Our target is a protein from the Parcubacteria group that contains an RNA polymerase sigma-70 region 2 domain. The site we are interested in is a largely helical surface, where aromatic side chains sit among charged and polar ones.

Here is the target sequence, which may be just one domain of the protein: MLGKRFEKELEMIENALQDEQSKDEFKEYLKPLVEAIAEAYYKNKKARRVSKKKLIEAGWAHFDFALKKYKERAELMMERKNELFYFSTYFTWFIRQGIVEYLKSLDKK

And here is our starting design, a helical minibinder of 93 residues: SAERERNRRQARRILAQFERIGNRLSVAIRALSGTPLGARMLAALDALAEVFMRVMRAIDREEPFSPELVREIERLFREAERLLREAAREINQ

Modelled complex:
Amino acid sequence: MLGKRFEKELEMIENALQDEQSKDEFKEYLKPLVEAIAEAYYKNKKARRVSKKKLIEAGWAHFDFALKKYKERAELMMERKNELFYFSTYFTWFIRQGIVEYLKSLDKK
Amino acid sequence: SAERERNRRQARRILAQFERIGNRLSVAIRALSGTPLGARMLAALDALAEVFMRVMRAIDREEPFSPELVREIERLFREAERLLREAAREINQ
């Protein structure tokens, strides 16, 4: 049985794919997650020389890709146990990659 | 079509491992924040994040995973498992 949170996130994703206001609302829903992950990088890596604001911005770099492709990925996962169905969990990897790419770009001159 | 189904089954197995390993590393990193082992586990997460994007792109393009990508993924999972065993011992002290 899928949880109420999963159904809620699916509805938010469907709406976000249809219009920009719904997409902005979904981003507000996800904002604490992006901020928490950016905070971890800020505290633990070379990010001390980089503003937390910049890390948060970098965490969004792959959001549109993740949003666009989630539906296909959810279908893939629903044939098994529901361990990877939540968009918010799936999205954390895109947040990390955006931040890692940004930090690597700072090492290049 | 049979090839696409095989590729999808492989993708599901790999994505499930990413989720399991990612969750376990995240928990261990919080418990061992500020330690050398915590830093090594965060580096392992960074490497996995980069490979995750390559996996997602291959799935999106309906391309089979190259043997080199599969080997790299398996190596990173083994390293993460090793670090998690070390973390379990350090936490239990």
């Amino acid at each position: 049985m899928l949880g109420k949170r999963f159904e809620k996130e699916l509805e938010m994703i469907e709406n976000a794919l249809q219009d920009e206001q719904s997409k902005d609302e979904f981003k507000e829903y996800l904002k604490p997650l992006v901020e928490a992950i950016a905070e971890a990088y800020y505290k633990n890596k070379k990010a001390r020389r980089v503003s937390k604001k910049k890390l948060i911005e970098a965490g969004w770099a792959h959001f549109d890709f993740a949003l666009k492709k989630y539906k296909e990925r959810a279908e893939l996962m629903m044939e098994r146990k529901n361990e990877l169905f939540y968009f918010s969990t799936y999205f954390t990897w895109f947040i990390r990659q955006g931040i890692v790419e940004y930090l690597k770009s700072l090492d290049k001159k | 079509s049979a090839e696409r189904e095989r590729n999808r089954r492989q993708a599901r197995r790999i994505l499930a491992q990413f989720e399991r390993i990612g969750n376990r590393l995240s928990v261990a990193i919080r418990a061992l924040s500020g330690t050398p082992l915590g830093a090594r586990m965060l580096a392992a997460l960074d490497a996995l994040a980069e490979v995750f994007m390559r996996v997602m792109r291959a799935i999106d393009r309906e391309e089979p995973f190259s043997p080199e990508l599969v080997r790299e993924i398996e190596r990173l999972f083994r390293e993460a498992e090793r670090l998690l065993r070390e973390a379990a011992r350090e936490i239990n002290q």

Nothing here has been tested at the bench: the structures and the effects on binding are all model predictions.

At the outset, the binder's second helix lies across the target's Trp93 and Phe94, while its first helix reaches Leu76, Met77 and Thr89. Each round mutates the best design so far, which we'll call the parent. Mutations always belong to the binder.

We begin with p.Ile59Val, and with it the binder is predicted to bind less tightly. Ile59, in the second helix, only grazes the target's Arg73. Valine is one carbon shorter, yet the model can no longer place the binder with confidence. So slight a contact hardly explains that, and we have no trustworthy new contacts to inspect. We keep isoleucine.

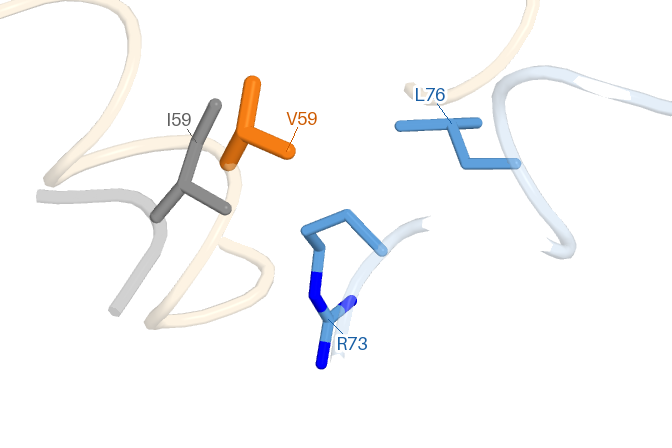
Here is p.Ile59Val near the target's Arg73 and Leu76, with the old side chain in gray, the new one in orange and target residues in blue. Only one of the repeated predictions is pictured each time, with dashes for its possible hydrogen bonds; a bond that most other predictions lack is treated as absent in the text.

When introduced into the first helix, p.Leu15Met has little predicted effect on binding. Leucine rests against the target's Met77, whereas the more flexible methionine meets Tyr90, and the binder's Arg12 loses touch with Leu76. This looks like trading one hydrophobic contact for another, and the parent stays.

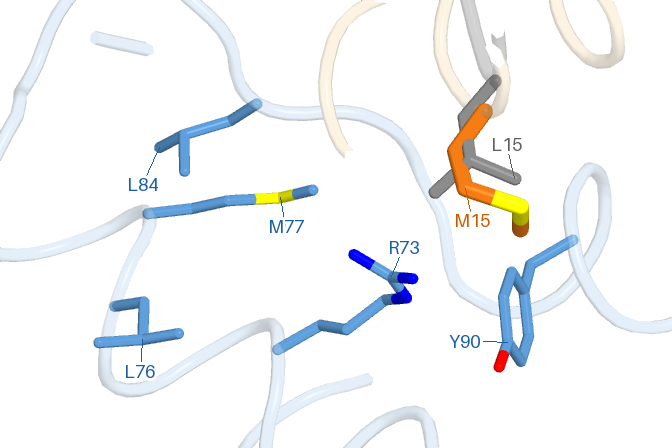
We see p.Leu15Met among the target's Arg73, Leu76, Met77 and Tyr90.

Carrying p.Glu19Gly, the binder forms a modelled interaction stronger than the parent's. Glu19, in the first helix, lies against the target's Thr89, which glycine only brushes. Since no contact is gained, the benefit may come from removing a bulky, charged group that has no salt bridge to repay its presence. This design becomes the parent.

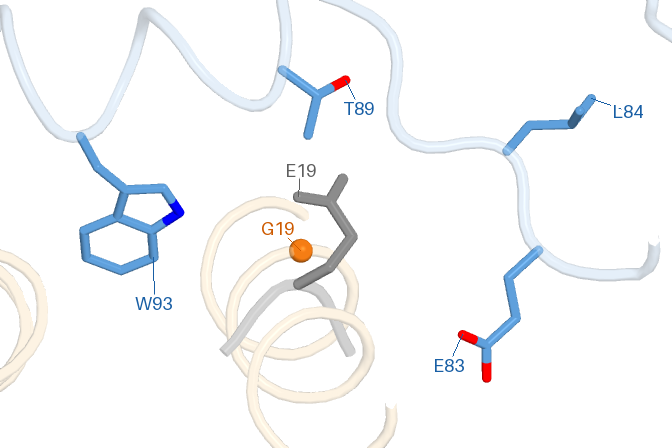
This is p.Glu19Gly, with the target's Glu83, Leu84, Thr89 and Trp93.

With p.Phe52Ile, the binder appears in the model to hold the target less tightly. From the second helix, Phe52 meets both Trp93 and Phe94 of the target, and isoleucine keeps only Trp93. The binder's Ala49 also loses Trp93, although its Met53 picks up Phe65. A broad ring probably spans this aromatic patch better than a short, branched chain, so phenylalanine stays.

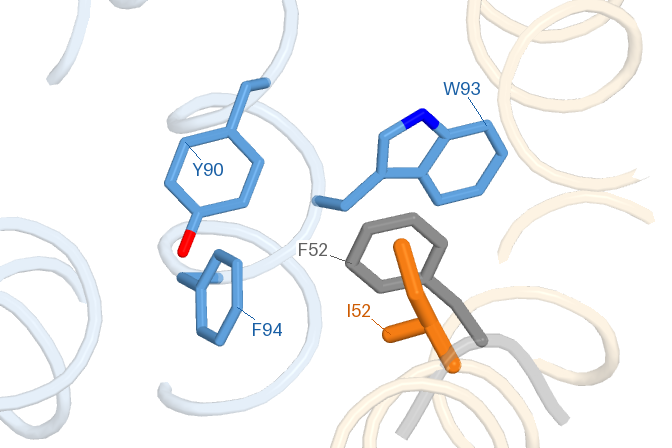
The target's Tyr90, Trp93 and Phe94 are drawn around p.Phe52Ile.

Next, p.Leu42Asn leaves predicted binding about where it was. Leu42, early in the second helix, leans on the target's Tyr41 and Asn44, while asparagine just skims Asn44 and Arg96. Elsewhere, the binder's Arg8 gains a salt bridge to the target's Glu75. Either the leucine contributes little or the changes offset each other, and we keep the parent.

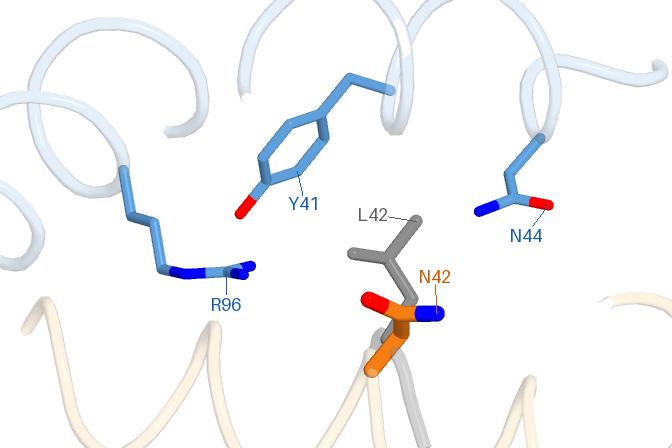
Here p.Leu42Asn appears beside the target's Tyr41, Asn44 and Arg96.

Carrying p.Arg12Ser, the binder makes an interaction computed to roughly match the parent's. Arg12, in the first helix, lies against the target's Leu76 and Glu79, hydrogen bonding to the backbone of the former and forming a salt bridge with the latter. Serine gives all that up and touches Arg80. Meanwhile, the binder's Phe18 gains a backbone hydrogen bond to Trp93, and its Ile59 reaches Leu76. These may compensate, or the salt bridge may be worth little in competition with water. Arginine stays.

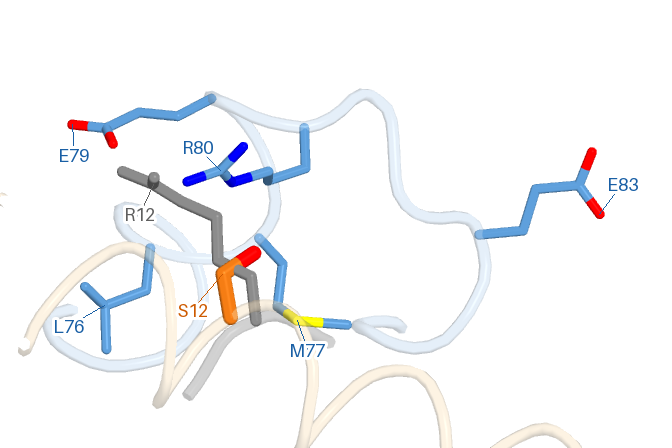
We see p.Arg12Ser with the target's Leu76, Met77, Glu79 and Arg80.

With p.Leu45Tyr, the binder is expected to bind less tightly. Both side chains sit against the target's Trp93 and Arg96 from the second helix. There are even gains elsewhere: the binder's Arg8 pairs with Glu75, its Phe52 reaches Phe85, and its Ile59 reaches Leu76. The contacts don't explain the loss, though a rigid ring with a hydroxyl may fit here less comfortably. We retain leucine.

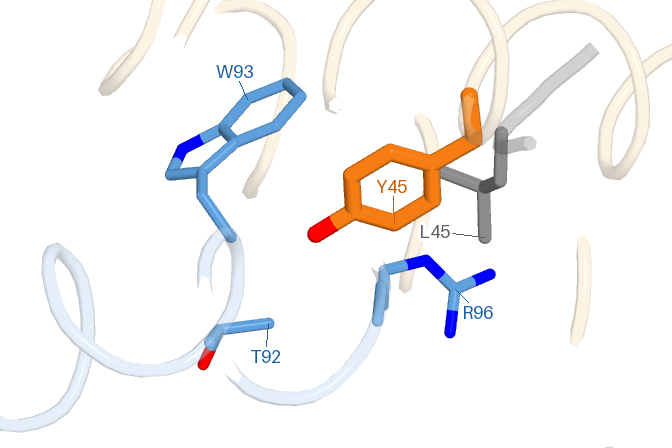
This view shows p.Leu45Tyr and the target's Thr92, Trp93 and Arg96.

Introduced into the first helix, p.Ala16Met improves predicted binding. Alanine has no lasting contact with the target, but methionine extends to its Met77 and Glu83. The binder's Ile59 also shifts from Arg73 to Leu76. The longer side chain plausibly covers surface that alanine leaves open, and we carry it forward.

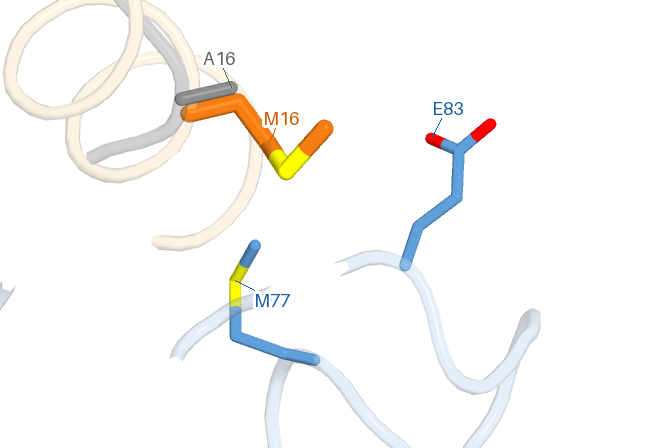
Here is p.Ala16Met with the target's Met77 and Glu83.

Carrying p.Leu48Asn, the binder forms a predicted interaction far weaker than the parent's. This second-helix position touches the target's Trp93 before and after. The binder's Ile59 loses Leu76, but its Phe18 gains a backbone hydrogen bond to Trp93, Met56 reaches Tyr90, and Asp60 pairs with Lys69. The likely problem is therefore chemical: an amide is costly to shield from water beside a tryptophan, and asparagine is also a poorer helix former. Leucine stays.

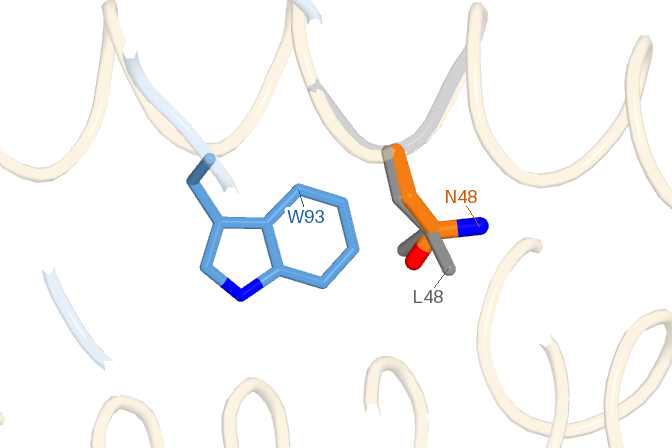
The mutation p.Leu48Asn is shown next to the target's Trp93.

With p.Pro36Ala and p.Met56Glu together, the binder is predicted to bind far more tightly. Both are in the second helix, and position 36 has no persistent target contact either way. Met56 rests on the target's Arg73. Glutamate makes a salt bridge with that arginine, hydrogen bonds to Tyr90, and nestles against Phe65, Tyr90 and Phe94. The binder's Asp60 gains a salt bridge to Lys69 and its Ile59 moves from Leu76 back to Arg73, while its Glu50 loses a backbone hydrogen bond to Gln97.

A carboxylate with both a charge partner and a hydrogen bond donor is an appealing explanation. But replacing proline could also alter the helix, and neither mutation is tested alone, so we can't divide the credit. Both enter the new parent.

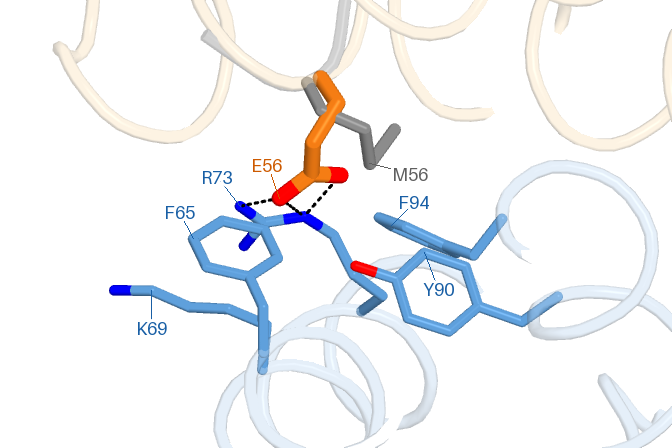
We see p.Met56Glu among the target's Phe65, Lys69, Arg73, Tyr90 and Phe94.

In the first helix, p.Asn7Gln has essentially no effect on computed binding. Neither amide makes a sustained contact with the target, so an extra methylene has little to act on. The binder's Glu50 picks up Val100 without evident benefit, and the parent is unchanged.

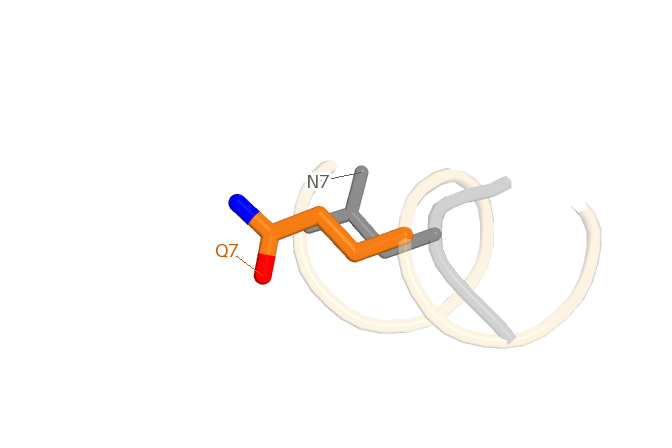
This is p.Asn7Gln, with no target residue near enough to draw.

Carrying p.Arg82Glu, the binder makes a modelled interaction on a par with the parent's. This reverses a charge in the third helix, but neither side chain engages the target, which is probably why it passes unnoticed. We leave it behind.

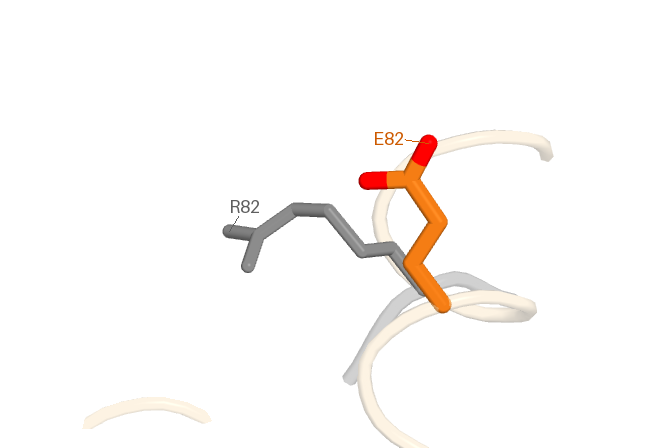
Here is p.Arg82Glu, too far from the target for any of its residues to appear.

With p.Ile29Gln, the binder is computed to bind more tightly. Ile29, late in the first helix, brushes the target's Ala40 and Asn44, and glutamine brushes only Ala40. The contacts offer no explanation, although a polar, helix-friendly residue may suit this edge of the interface. This becomes our parent.

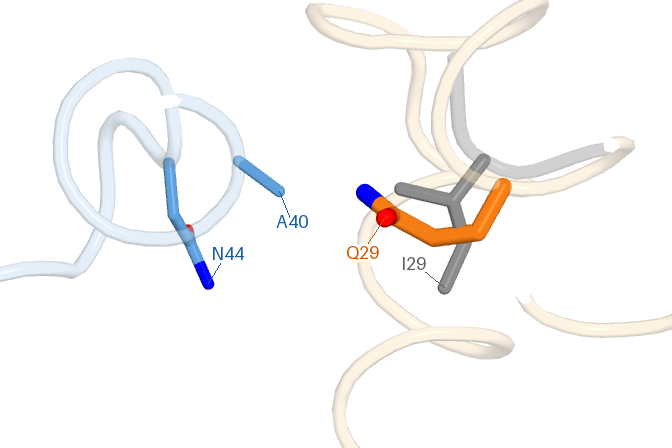
The target's Ala40 and Asn44 are drawn beside p.Ile29Gln.

Introduced together, p.Gly19Ser and p.Ala49Leu make little difference to predicted binding. Serine, still small, skims the target's Phe85 as well as Thr89. In the second helix, leucine keeps alanine's contact with Trp93 and adds Arg96, Gln97 and Val100. The binder's Arg12 gains a hydrogen bond to the backbone of Leu76, Met16 reaches Phe85, and Arg30 reaches Ala36. However, its Asp46 loses Val100, Met53 loses Trp93, and Glu56 loses Phe65. The pair seems to redistribute contacts without improving the fit, and neither is kept.

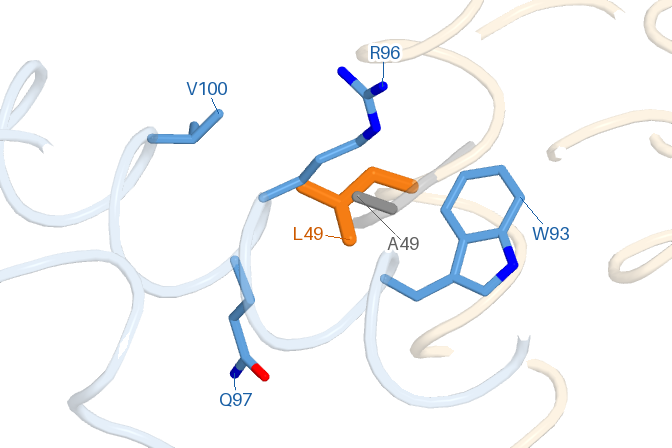
We see p.Ala49Leu with the target's Trp93, Arg96, Gln97 and Val100.

Carrying p.Leu15Phe, the binder forms an interaction predicted to be about as strong as the parent's. The ring keeps leucine's contact with the target's Met77 and adds Arg73, Phe85 and Tyr90. Taken with the earlier methionine, this suggests a position that accepts several hydrophobic shapes without rewarding extra bulk. Leucine stays.

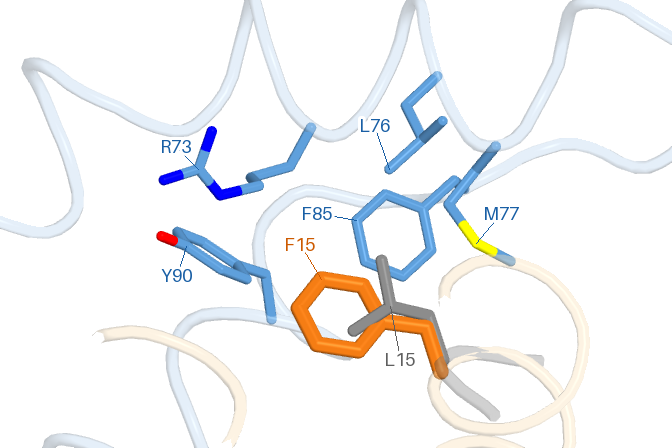
This view places p.Leu15Phe among the target's Arg73, Met77, Phe85 and Tyr90.

With p.Phe18Ile and p.Asp46Thr, the binder appears in the model to bind about as tightly as before. In the first helix, isoleucine preserves the contact with the target's Trp93. In the second, threonine keeps the hydrogen bond to Tyr41 and the contact with Val100, but no longer lies snugly against the tyrosine. The binder's Arg12 gains a hydrogen bond to the backbone of Leu76, and its Leu42 reaches Ala40. Each replacement seems to do much of its predecessor's job, and the parent stands.

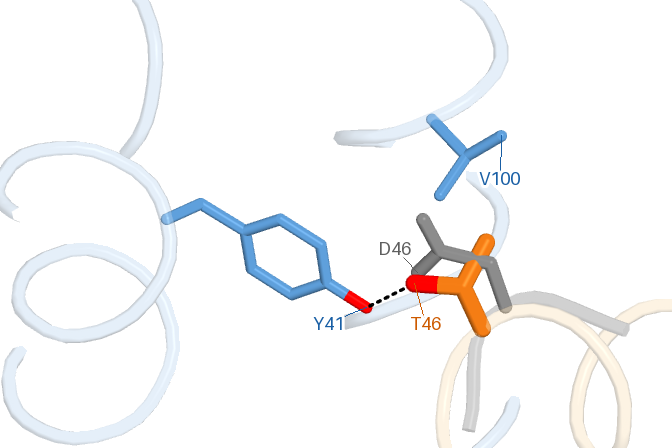
Here is p.Asp46Thr with the target's Tyr41 and Val100.

That leaves us with a best design carrying p.Ala16Met, p.Glu19Gly, p.Ile29Gln, p.Pro36Ala and p.Met56Glu. It is predicted to bind far better than the starting design, and the model is confident in its interface.

Its sequence is: SAERERNRRQARRILMQFGRIGNRLSVAQRALSGTALGARMLAALDALAEVFMRVERAIDREEPFSPELVREIERLFREAERLLREAAREINQ

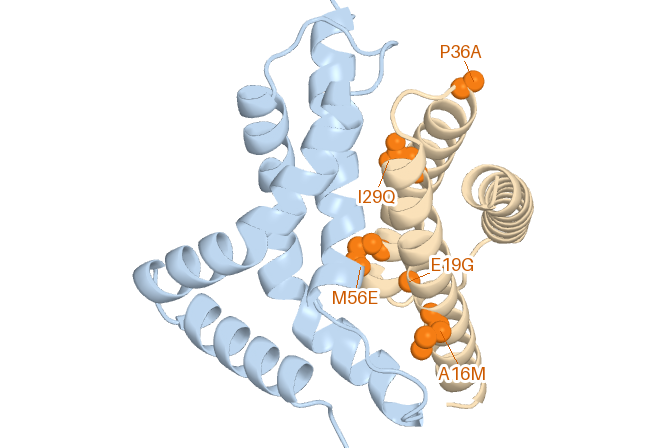
The whole final complex shows the target in pale blue and the binder in pale orange, with orange spheres marking side chains that differ from the start.

So what does this target want? The predictions favor hydrophobic cover for its Trp93 and neighboring aromatics, supplied by the binder's Phe18, Leu45, Leu48, Ala49, Phe52 and Met53. They particularly support leucine at 45 and 48 and an aromatic ring at 52. Beside that core, they favor acidic side chains facing the target's Arg73 and Lys69: Asp60, and Glu56, which also hydrogen bonds to Tyr90, though its gain is only seen together with Ala36.

On the binder's first helix, they favor methionine at 16 reaching the target's Met77, a very small residue at 19, and glutamine over isoleucine at 29. Binder positions 7, 12, 15, 42 and 82 tolerate the substitutions tried. What they advise against is, above all, a polar residue such as asparagine at 48, along with tyrosine at 45, isoleucine at 52 and, less certainly, valine at 59. Extra contacts alone do not reliably improve predicted binding here, so ask whether each side chain's chemistry suits the surface it meets.